# Nanobody substitutions at the helix and strand edge of acylphosphatase

The nanobody covers a surface of acylphosphatase where a helix lies beside an exposed β-strand. The helix offers mostly polar side chains, while the strand offers backbone groups that pair with the binder's CDR3 loop. All structures and binding effects described here are computed, not measured in a laboratory.

Target sequence: MNKRIEAIIHGRVQGVAFRYYTDKQARLLGLCGWVANRPDGTVRVVAEGPEPNLRKFAEWLHQGPPAARVDFVDLNWLDATGEFRDFTIRG

Starting nanobody: QLQLVESGGGLVQAGGSMRLSCAASGFTDIVLMGWHRQAPGKQRELVAKIFSDYIYYDDSVKGRFTISRDNTKNTVYLQMNSLKVEDTAVYYCAASVFADDRTRTYWGQGTQVTVSS

Folding the sequences together gives this model.
């Protein structure tokens, strides 16, 4: 059953290849959606796919790439919209 | 009611040790727990966190601090050894909690750790 997560990642998370590694993790897990830097220094992630894979992805978001310091993650679980065909890096 | 209660802070001489505890009550699904600190004039920063089999330490504390968790008590500990003056800060317990299809971070009120030379 496909689900959706929307996450806001706080910490030293910009300028550390966060979006690149998020894209890589999402593709490895067969997820669609996007990741973007926000002007307030956070990273925003939207992902849809099978719930077990999204749980693994959410766990990874708490860790982040090696150069990141993920302080905390605010995350919502929702029903999938089916609107995405790929995973992309935005803004 | 939902509470994070830190204990164990205080004054210690450089080179000494101190153990912080944080007990979580009223939460039903804690995803992870961690410790942050805020030194005078600085931003609050992650010190250590623990979830599943993953443990993170800030580089400034690796080898000196150990985080552990007792899931039966919903309690997280921070053992701080070889303390330095620069470790002086208010230490905050944090918990990421899943409820109502959301994961949110809750914070304790903080405990002061002061390291004197």
């Amino acid at each position: 059953m496909n689900k959706r997560i929307e996450a806001i990642i706080h910490g030293r998370v910009q300028g550390v290849a966060f979006r690149y590694y998020t894209d890589k993790q999402a593709r490895l897990l067969g997820l669609c959606g996007w990741v973007a830097n926000r002007p307030d220094g956070t990273v925003r992630v939207v992902a849809e796919g099978p719930e077990p894979n999204l749980r693994k992805f959410a766990e990874w978001l708490h860790q982040g790439p090696p150069a990141a310091r993920v302080d905390f993650v605010d995350l919502n679980w929702l029903d999938a919209t089916g609107e995405f065909r790929d995973f992309t890096i935005r803004g | 009611q939902l509470q994070l209660v830190e204990s164990g802070g205080g004054l210690v001489q450089a080179g000494g040790s101190m153990r912080l505890s944080c007990a979580a009550s009223g939460f039903t699904d804690i995803v992870l727990m961690g410790w942050h600190r805020q030194a005078p004039g600085k931003q609050r920063e992650l010190v250590a966190k623990i979830f599943s089999d993953y443990i993170y330490y800030d580089d400034s504390v690796k080898g000196r601090f150990t985080i552990s968790r007792d899931n039966t008590k919903n309690t997280v500990y921070l053992q701080m050894n070889s303390l330095k003056v620069e470790d002086t800060a208010v230490y905050y317990c944090a918990a990421s909690v899943f409820a109502d299809d959301r994961t949110r971070t809750y914070w304790g009120q903080g405990t002061q750790v002061t390291v004197s030379s």

Numbering runs sequentially along each chain and follows no antibody scheme. Each variant is made from and compared with the reference, the best design so far, which is initially the starting nanobody.

## Leu32Asp, Lys49Phe and Thr105Val

Binder Leu32 rests against target His62, Lys49 hydrogen-bonds to the backbone of target His62 and Val70, and Thr105 contacts target Phe72. The three substitutions are predicted to be a large regression from the reference. No reliable pose emerges, possibly because phenylalanine cannot supply lysine's hydrogen bonds, although the other changes may also contribute.

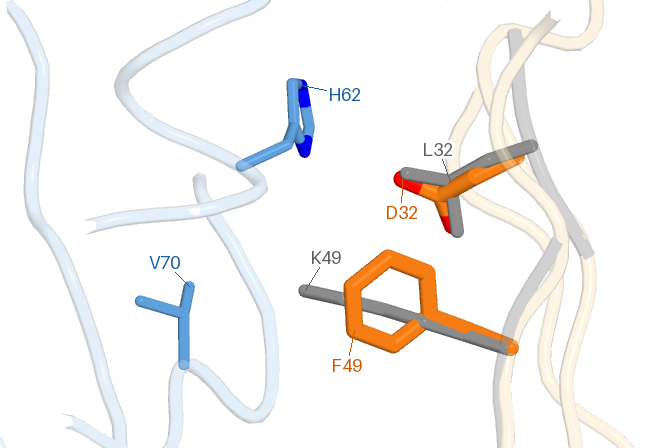
Lys49Phe and Leu32Asp overlaid on the reference pose near target His62 and Val70, with old side chains gray, new ones orange and target residues blue. Here and below, any dashes link polar atoms that lie close in one sampled model; the text goes by what most predictions agree on, which may be fewer bonds.

## Phe51Leu, Tyr54Phe and Asp101Gly

In CDR2, Phe51 touches target His62 and Tyr54 touches target Gln63, while Asp101 in CDR3 pairs backbone to backbone with target Trp77. With these substitutions, predicted binding goes down sharply. The binder's placement is uncertain, so contacts cannot identify the cause.

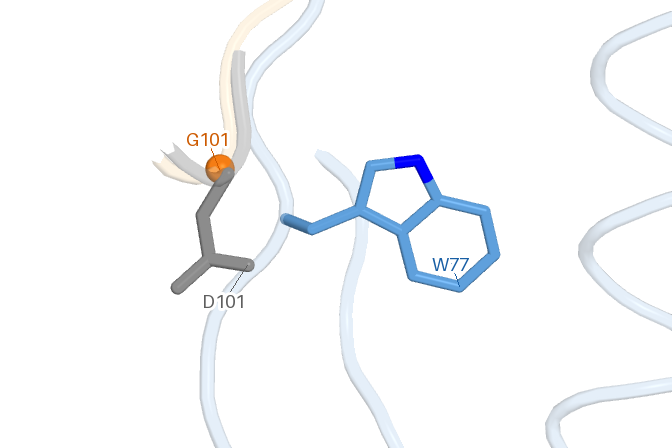
Asp101Gly beside target Trp77.

## Phe51Trp and Asp101Pro

This variant enlarges the ring that meets target His62 and puts proline where the binder's backbone bonds to target Trp77. According to the model, the pair likely diminishes binding greatly, and no dependable pose is found. Proline lacks an amide hydrogen and could disrupt strand pairing, or tryptophan could crowd the helix.

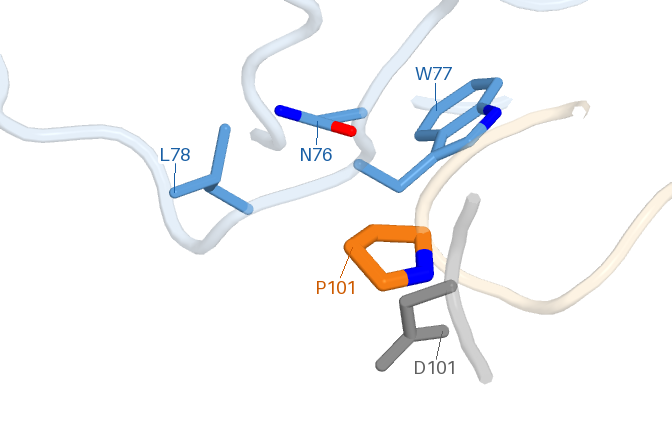
Asp101Pro overlaid on the reference pose near target Asn76, Trp77 and Leu78.

## Tyr54Phe and Asp101Gly

Binder Tyr54, against target Gln63, loses its hydroxyl, and Asp101, paired with target Trp77, loses its side chain. Owing to these substitutions, the modelled complex weakens greatly. Its geometry is unresolved even though binder Phe51 is retained.

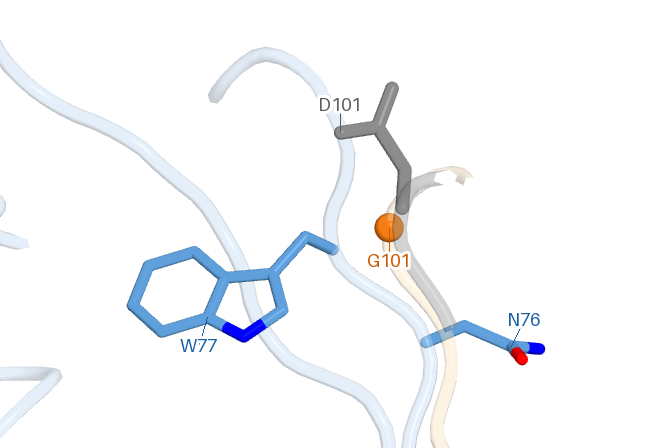
Asp101Gly overlaid on the reference pose near target Asn76 and Trp77.

## Tyr54Phe

Here the only change is to the binder ring that lies against target Gln63. The prediction is a large step back from the reference. Phenylalanine keeps that contact, and binder Arg102 gains one with target Asn76, so the contacts do not explain the loss.

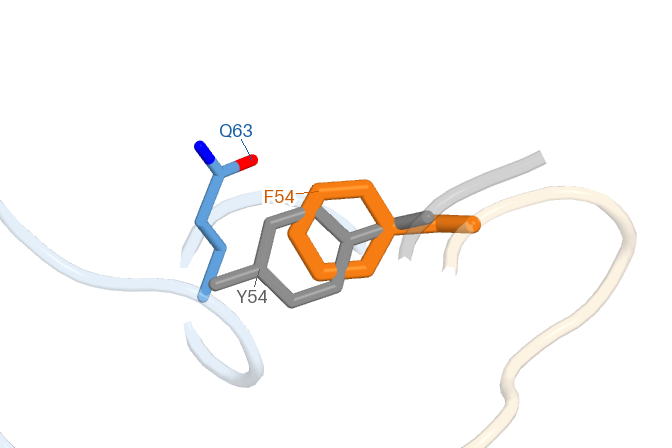
Tyr54Phe beside target Gln63.

## Asp101Gly

Binder Asp101, which holds target Trp77 through its backbone, is now replaced alone. Computed binding falls steeply. Glycine keeps the hydrogen bond, so the cost may lie in a more flexible CDR3 that is harder to hold in shape.

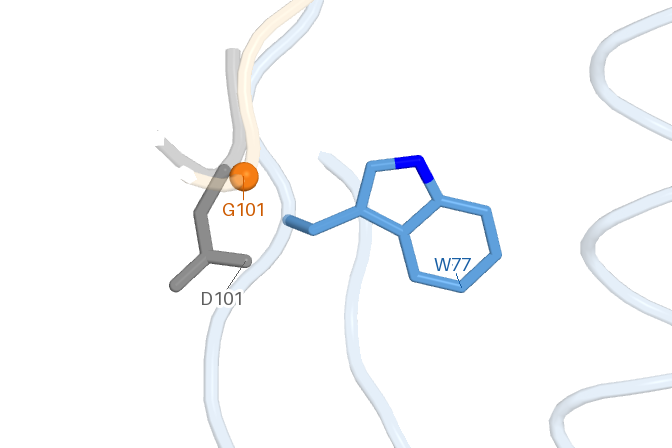
Asp101Gly with target Trp77.

## Phe51Leu and Tyr54Phe

Both CDR2 rings facing the helix change, Phe51 at target His62 and Tyr54 at target Gln63. The model suggests that the pair reduces binding. Phe54 still meets target Gln63, while Leu51 only grazes target Glu59. The loss is smaller than with Tyr54Phe alone, hinting that leucine is useful in this setting.

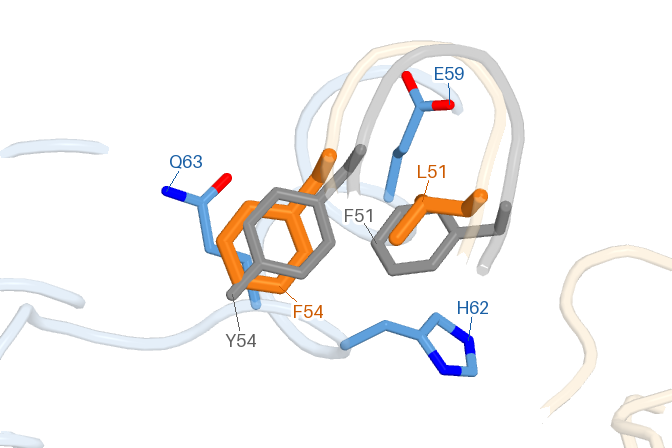
Phe51Leu and Tyr54Phe near target Glu59, His62 and Gln63.

## Tyr54Phe, Phe98Asn and Asp101Gly

Binder Phe98 leans on target Trp77, and its replacement joins those at Tyr54 and Asp101, which contact target Gln63 and Trp77 respectively. With all three, the predicted complex strengthens, and this variant becomes the reference.

Phe54 and Gly101 preserve the earlier contacts, Asn98 has no lasting partner, and binder Phe51 leaves target His62 and rests on Glu59. Since Tyr54Phe with Asp101Gly fares badly, Phe98Asn makes the difference in this background. A small polar residue may let CDR3 settle more comfortably, but the contacts alone do not account for the gain.

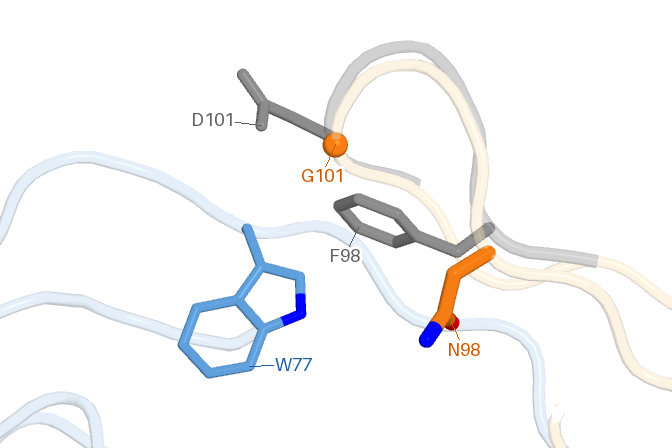
Asp101Gly and Phe98Asn around target Trp77.

## Leu32Gln and Phe51Leu

In the new reference, binder Leu32 contacts target His62 and Phe51 contacts target Glu59. Replacing both is a predicted regression. Gln32 only brushes target His62 and Asp71, and Leu51 makes marginal contact with target Glu59 and His62, suggesting a looser fit against the helix.

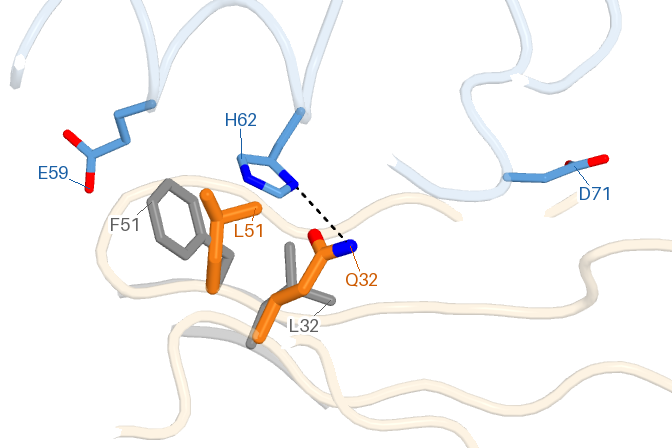
Leu32Gln and Phe51Leu near target Glu59, His62 and Asp71.

## Leu32Ile, Ser52Gly and Ala99Tyr

Binder Leu32 sits against target His62, whereas Ser52 and Ala99 have no persistent target contact. Expected binding drops far below that of the reference, and the pose is uncertain. Branching near the backbone at 32, flexibility at 52 or bulk at 99 could each disturb the loops.

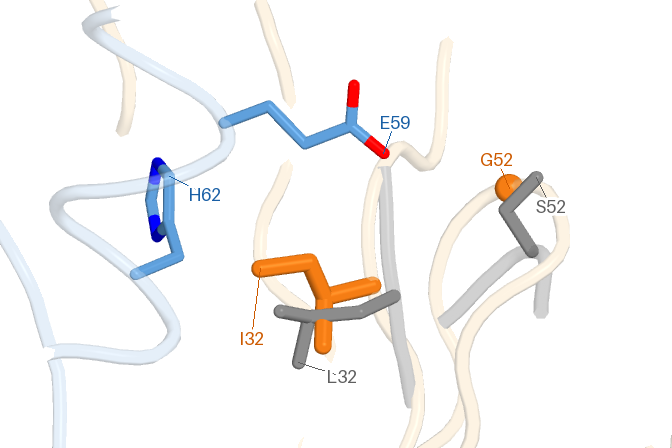
Leu32Ile and Ser52Gly near target Glu59 and His62.

## Phe54Leu, Asp58Ser and Arg102Lys

Binder Phe54 lies on target Gln63, Asp58 skims target Arg69, and Arg102 lightly touches target Leu75 and Asn76. By the model's account, these substitutions likely diminish binding severely. No trustworthy pose results. Losing the flat ring against target Gln63 is a plausible cause, but it is not tested separately.

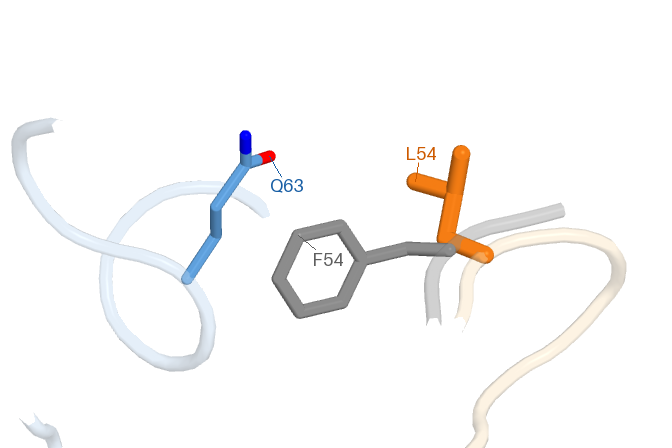
Phe54Leu overlaid on the reference pose beside target Gln63.

## Phe51Leu and Val97Ala

Two binder side chains shrink: Phe51, against target Glu59, and Val97, which has no stable target contact. Owing to the pair, the computed complex strengthens, and both are carried into the reference.

Leu51 keeps the contact with target Glu59. Binder Asp29 gains a salt bridge to target Arg55, while Val31 packs against target His62 and Ser96 hydrogen-bonds to it. Binder His36 and Thr105 lose their respective contacts with target Asp71 and Phe72. The smaller side chains may let the binder settle toward the helix, although neither substitution can take the credit alone.

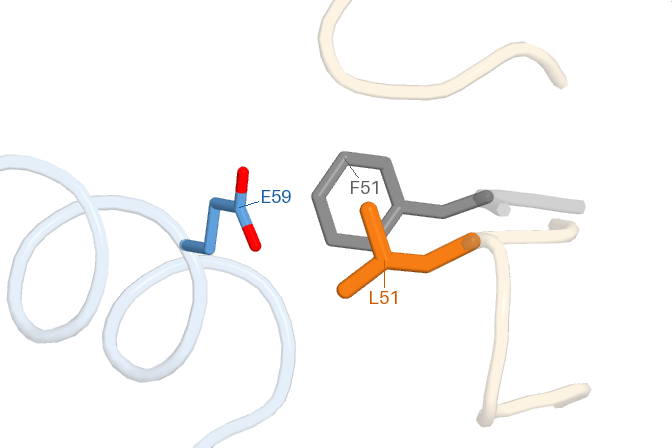
Phe51Leu beside target Glu59.

## Leu32Ala

Binder Leu32 in CDR1, still against target His62, is trimmed to a methyl side chain. This is a predicted improvement and becomes the reference.

Ala32 scarcely reaches target His62, but binder Leu51 now packs there. Target Glu59 gains a contact with binder Val31 and a hydrogen bond from binder Ser52. Removing bulk probably lets these neighbours approach the helix, trading one contact for a broader fit.

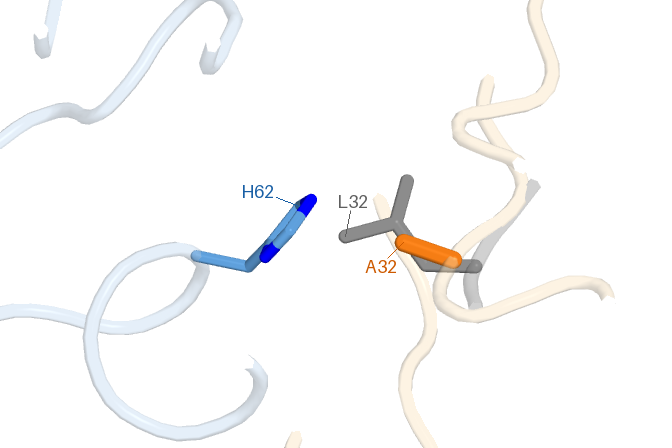
Leu32Ala beside target His62.

## Ser52Gly, Asn98Leu and Thr103Ile

Binder Ser52 hydrogen-bonds to target Glu59, Asn98 grazes target Arg55 and Trp77, and Thr103 meets target Leu75 through both packing and backbone pairing. With these substitutions, modelled binding goes down greatly, leaving no clear pose. Glycine removes a bonding hydroxyl, and the two hydrophobic replacements may also unsettle CDR3.

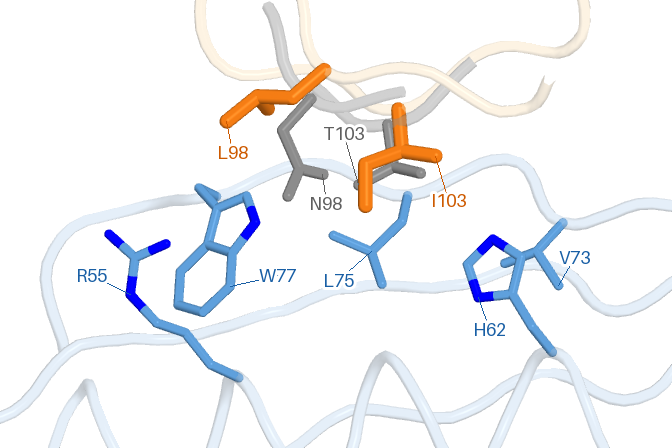
Thr103Ile and Asn98Leu near target Arg55, His62, Val73, Leu75 and Trp77.

## Ser52Val and Asn98Ser

This variant replaces the binder serine bonded to target Glu59 and shortens the asparagine near target Arg55 and Trp77. The model indicates that binding likely diminishes. Val52 barely reaches target Glu59, and Ser98 only skims target Trp77. Valine's side chain cannot donate a hydrogen bond to a carboxylate, which may explain the loss, though position 98 could contribute.

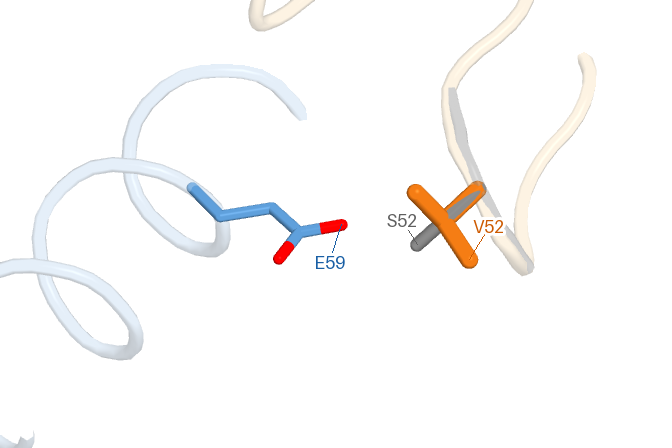
Ser52Val beside target Glu59.

## Asp29Gly and Leu51Pro

Binder Asp29 forms the salt bridge with target Arg55, and Leu51 nestles among target Glu59, His62 and Gln63. With both replaced, the predicted complex weakens drastically and has no well-defined arrangement. Glycine removes the charge pairing, and proline may distort the CDR2 backbone.

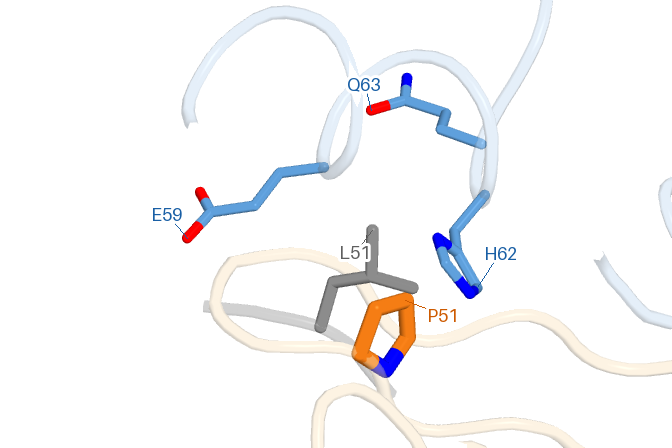
Leu51Pro near target Glu59, His62 and Gln63.

## The substitutions carried forward

The best design overall is the Leu32Ala variant, which also carries Phe51Leu, Tyr54Phe, Val97Ala, Phe98Asn and Asp101Gly. It is predicted to bind far better than the starting nanobody, with a confidently modelled interface.

Final nanobody: QLQLVESGGGLVQAGGSMRLSCAASGFTDIVAMGWHRQAPGKQRELVAKILSDFIYYDDSVKGRFTISRDNTKNTVYLQMNSLKVEDTAVYYCAASANADGRTRTYWGQGTQVTVSS

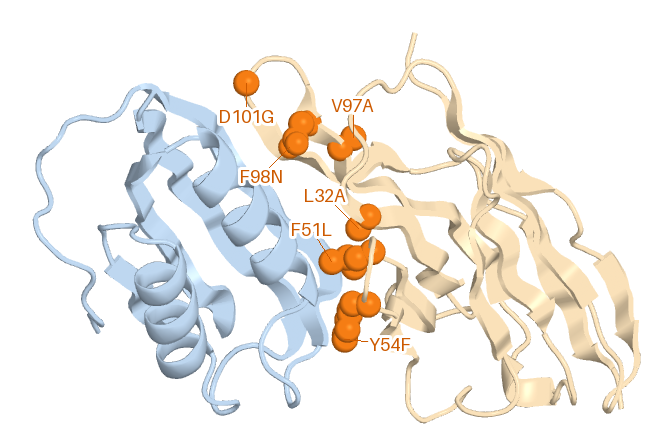
The whole final complex, with the target pale blue, the binder pale orange and side chains that differ from the start as orange spheres.

## What the predictions favor

Along the target helix, the predictions favor compact packing surrounded by polar bonds. The binder supplies an acid at 29 for Arg55, hydroxyls at 52 and 96 for Glu59 and His62, modest aliphatic side chains at 31 and 51, and a ring at 54 against Gln63. A small residue at 32 appears to make room for this fit.

Toward the strand, binder Lys49 donates hydrogen bonds to the backbone of target His62 and Val70, and Tyr56 covers target Arg69. Binder Gly101 and Thr103 pair with the backbone of target Trp77 and Leu75, while Arg104 bonds to target Leu75 and Asn76. Alongside Phe54 and Gly101, asparagine is favored over phenylalanine at binder position 98.

The predictions argue against making Tyr54Phe or Asp101Gly alone in the starting design. More tentatively, since these changes occur only in combinations, they disfavor proline at 51 or 101 and removal of the bonding side chains of binder Asp29, Lys49 or Ser52.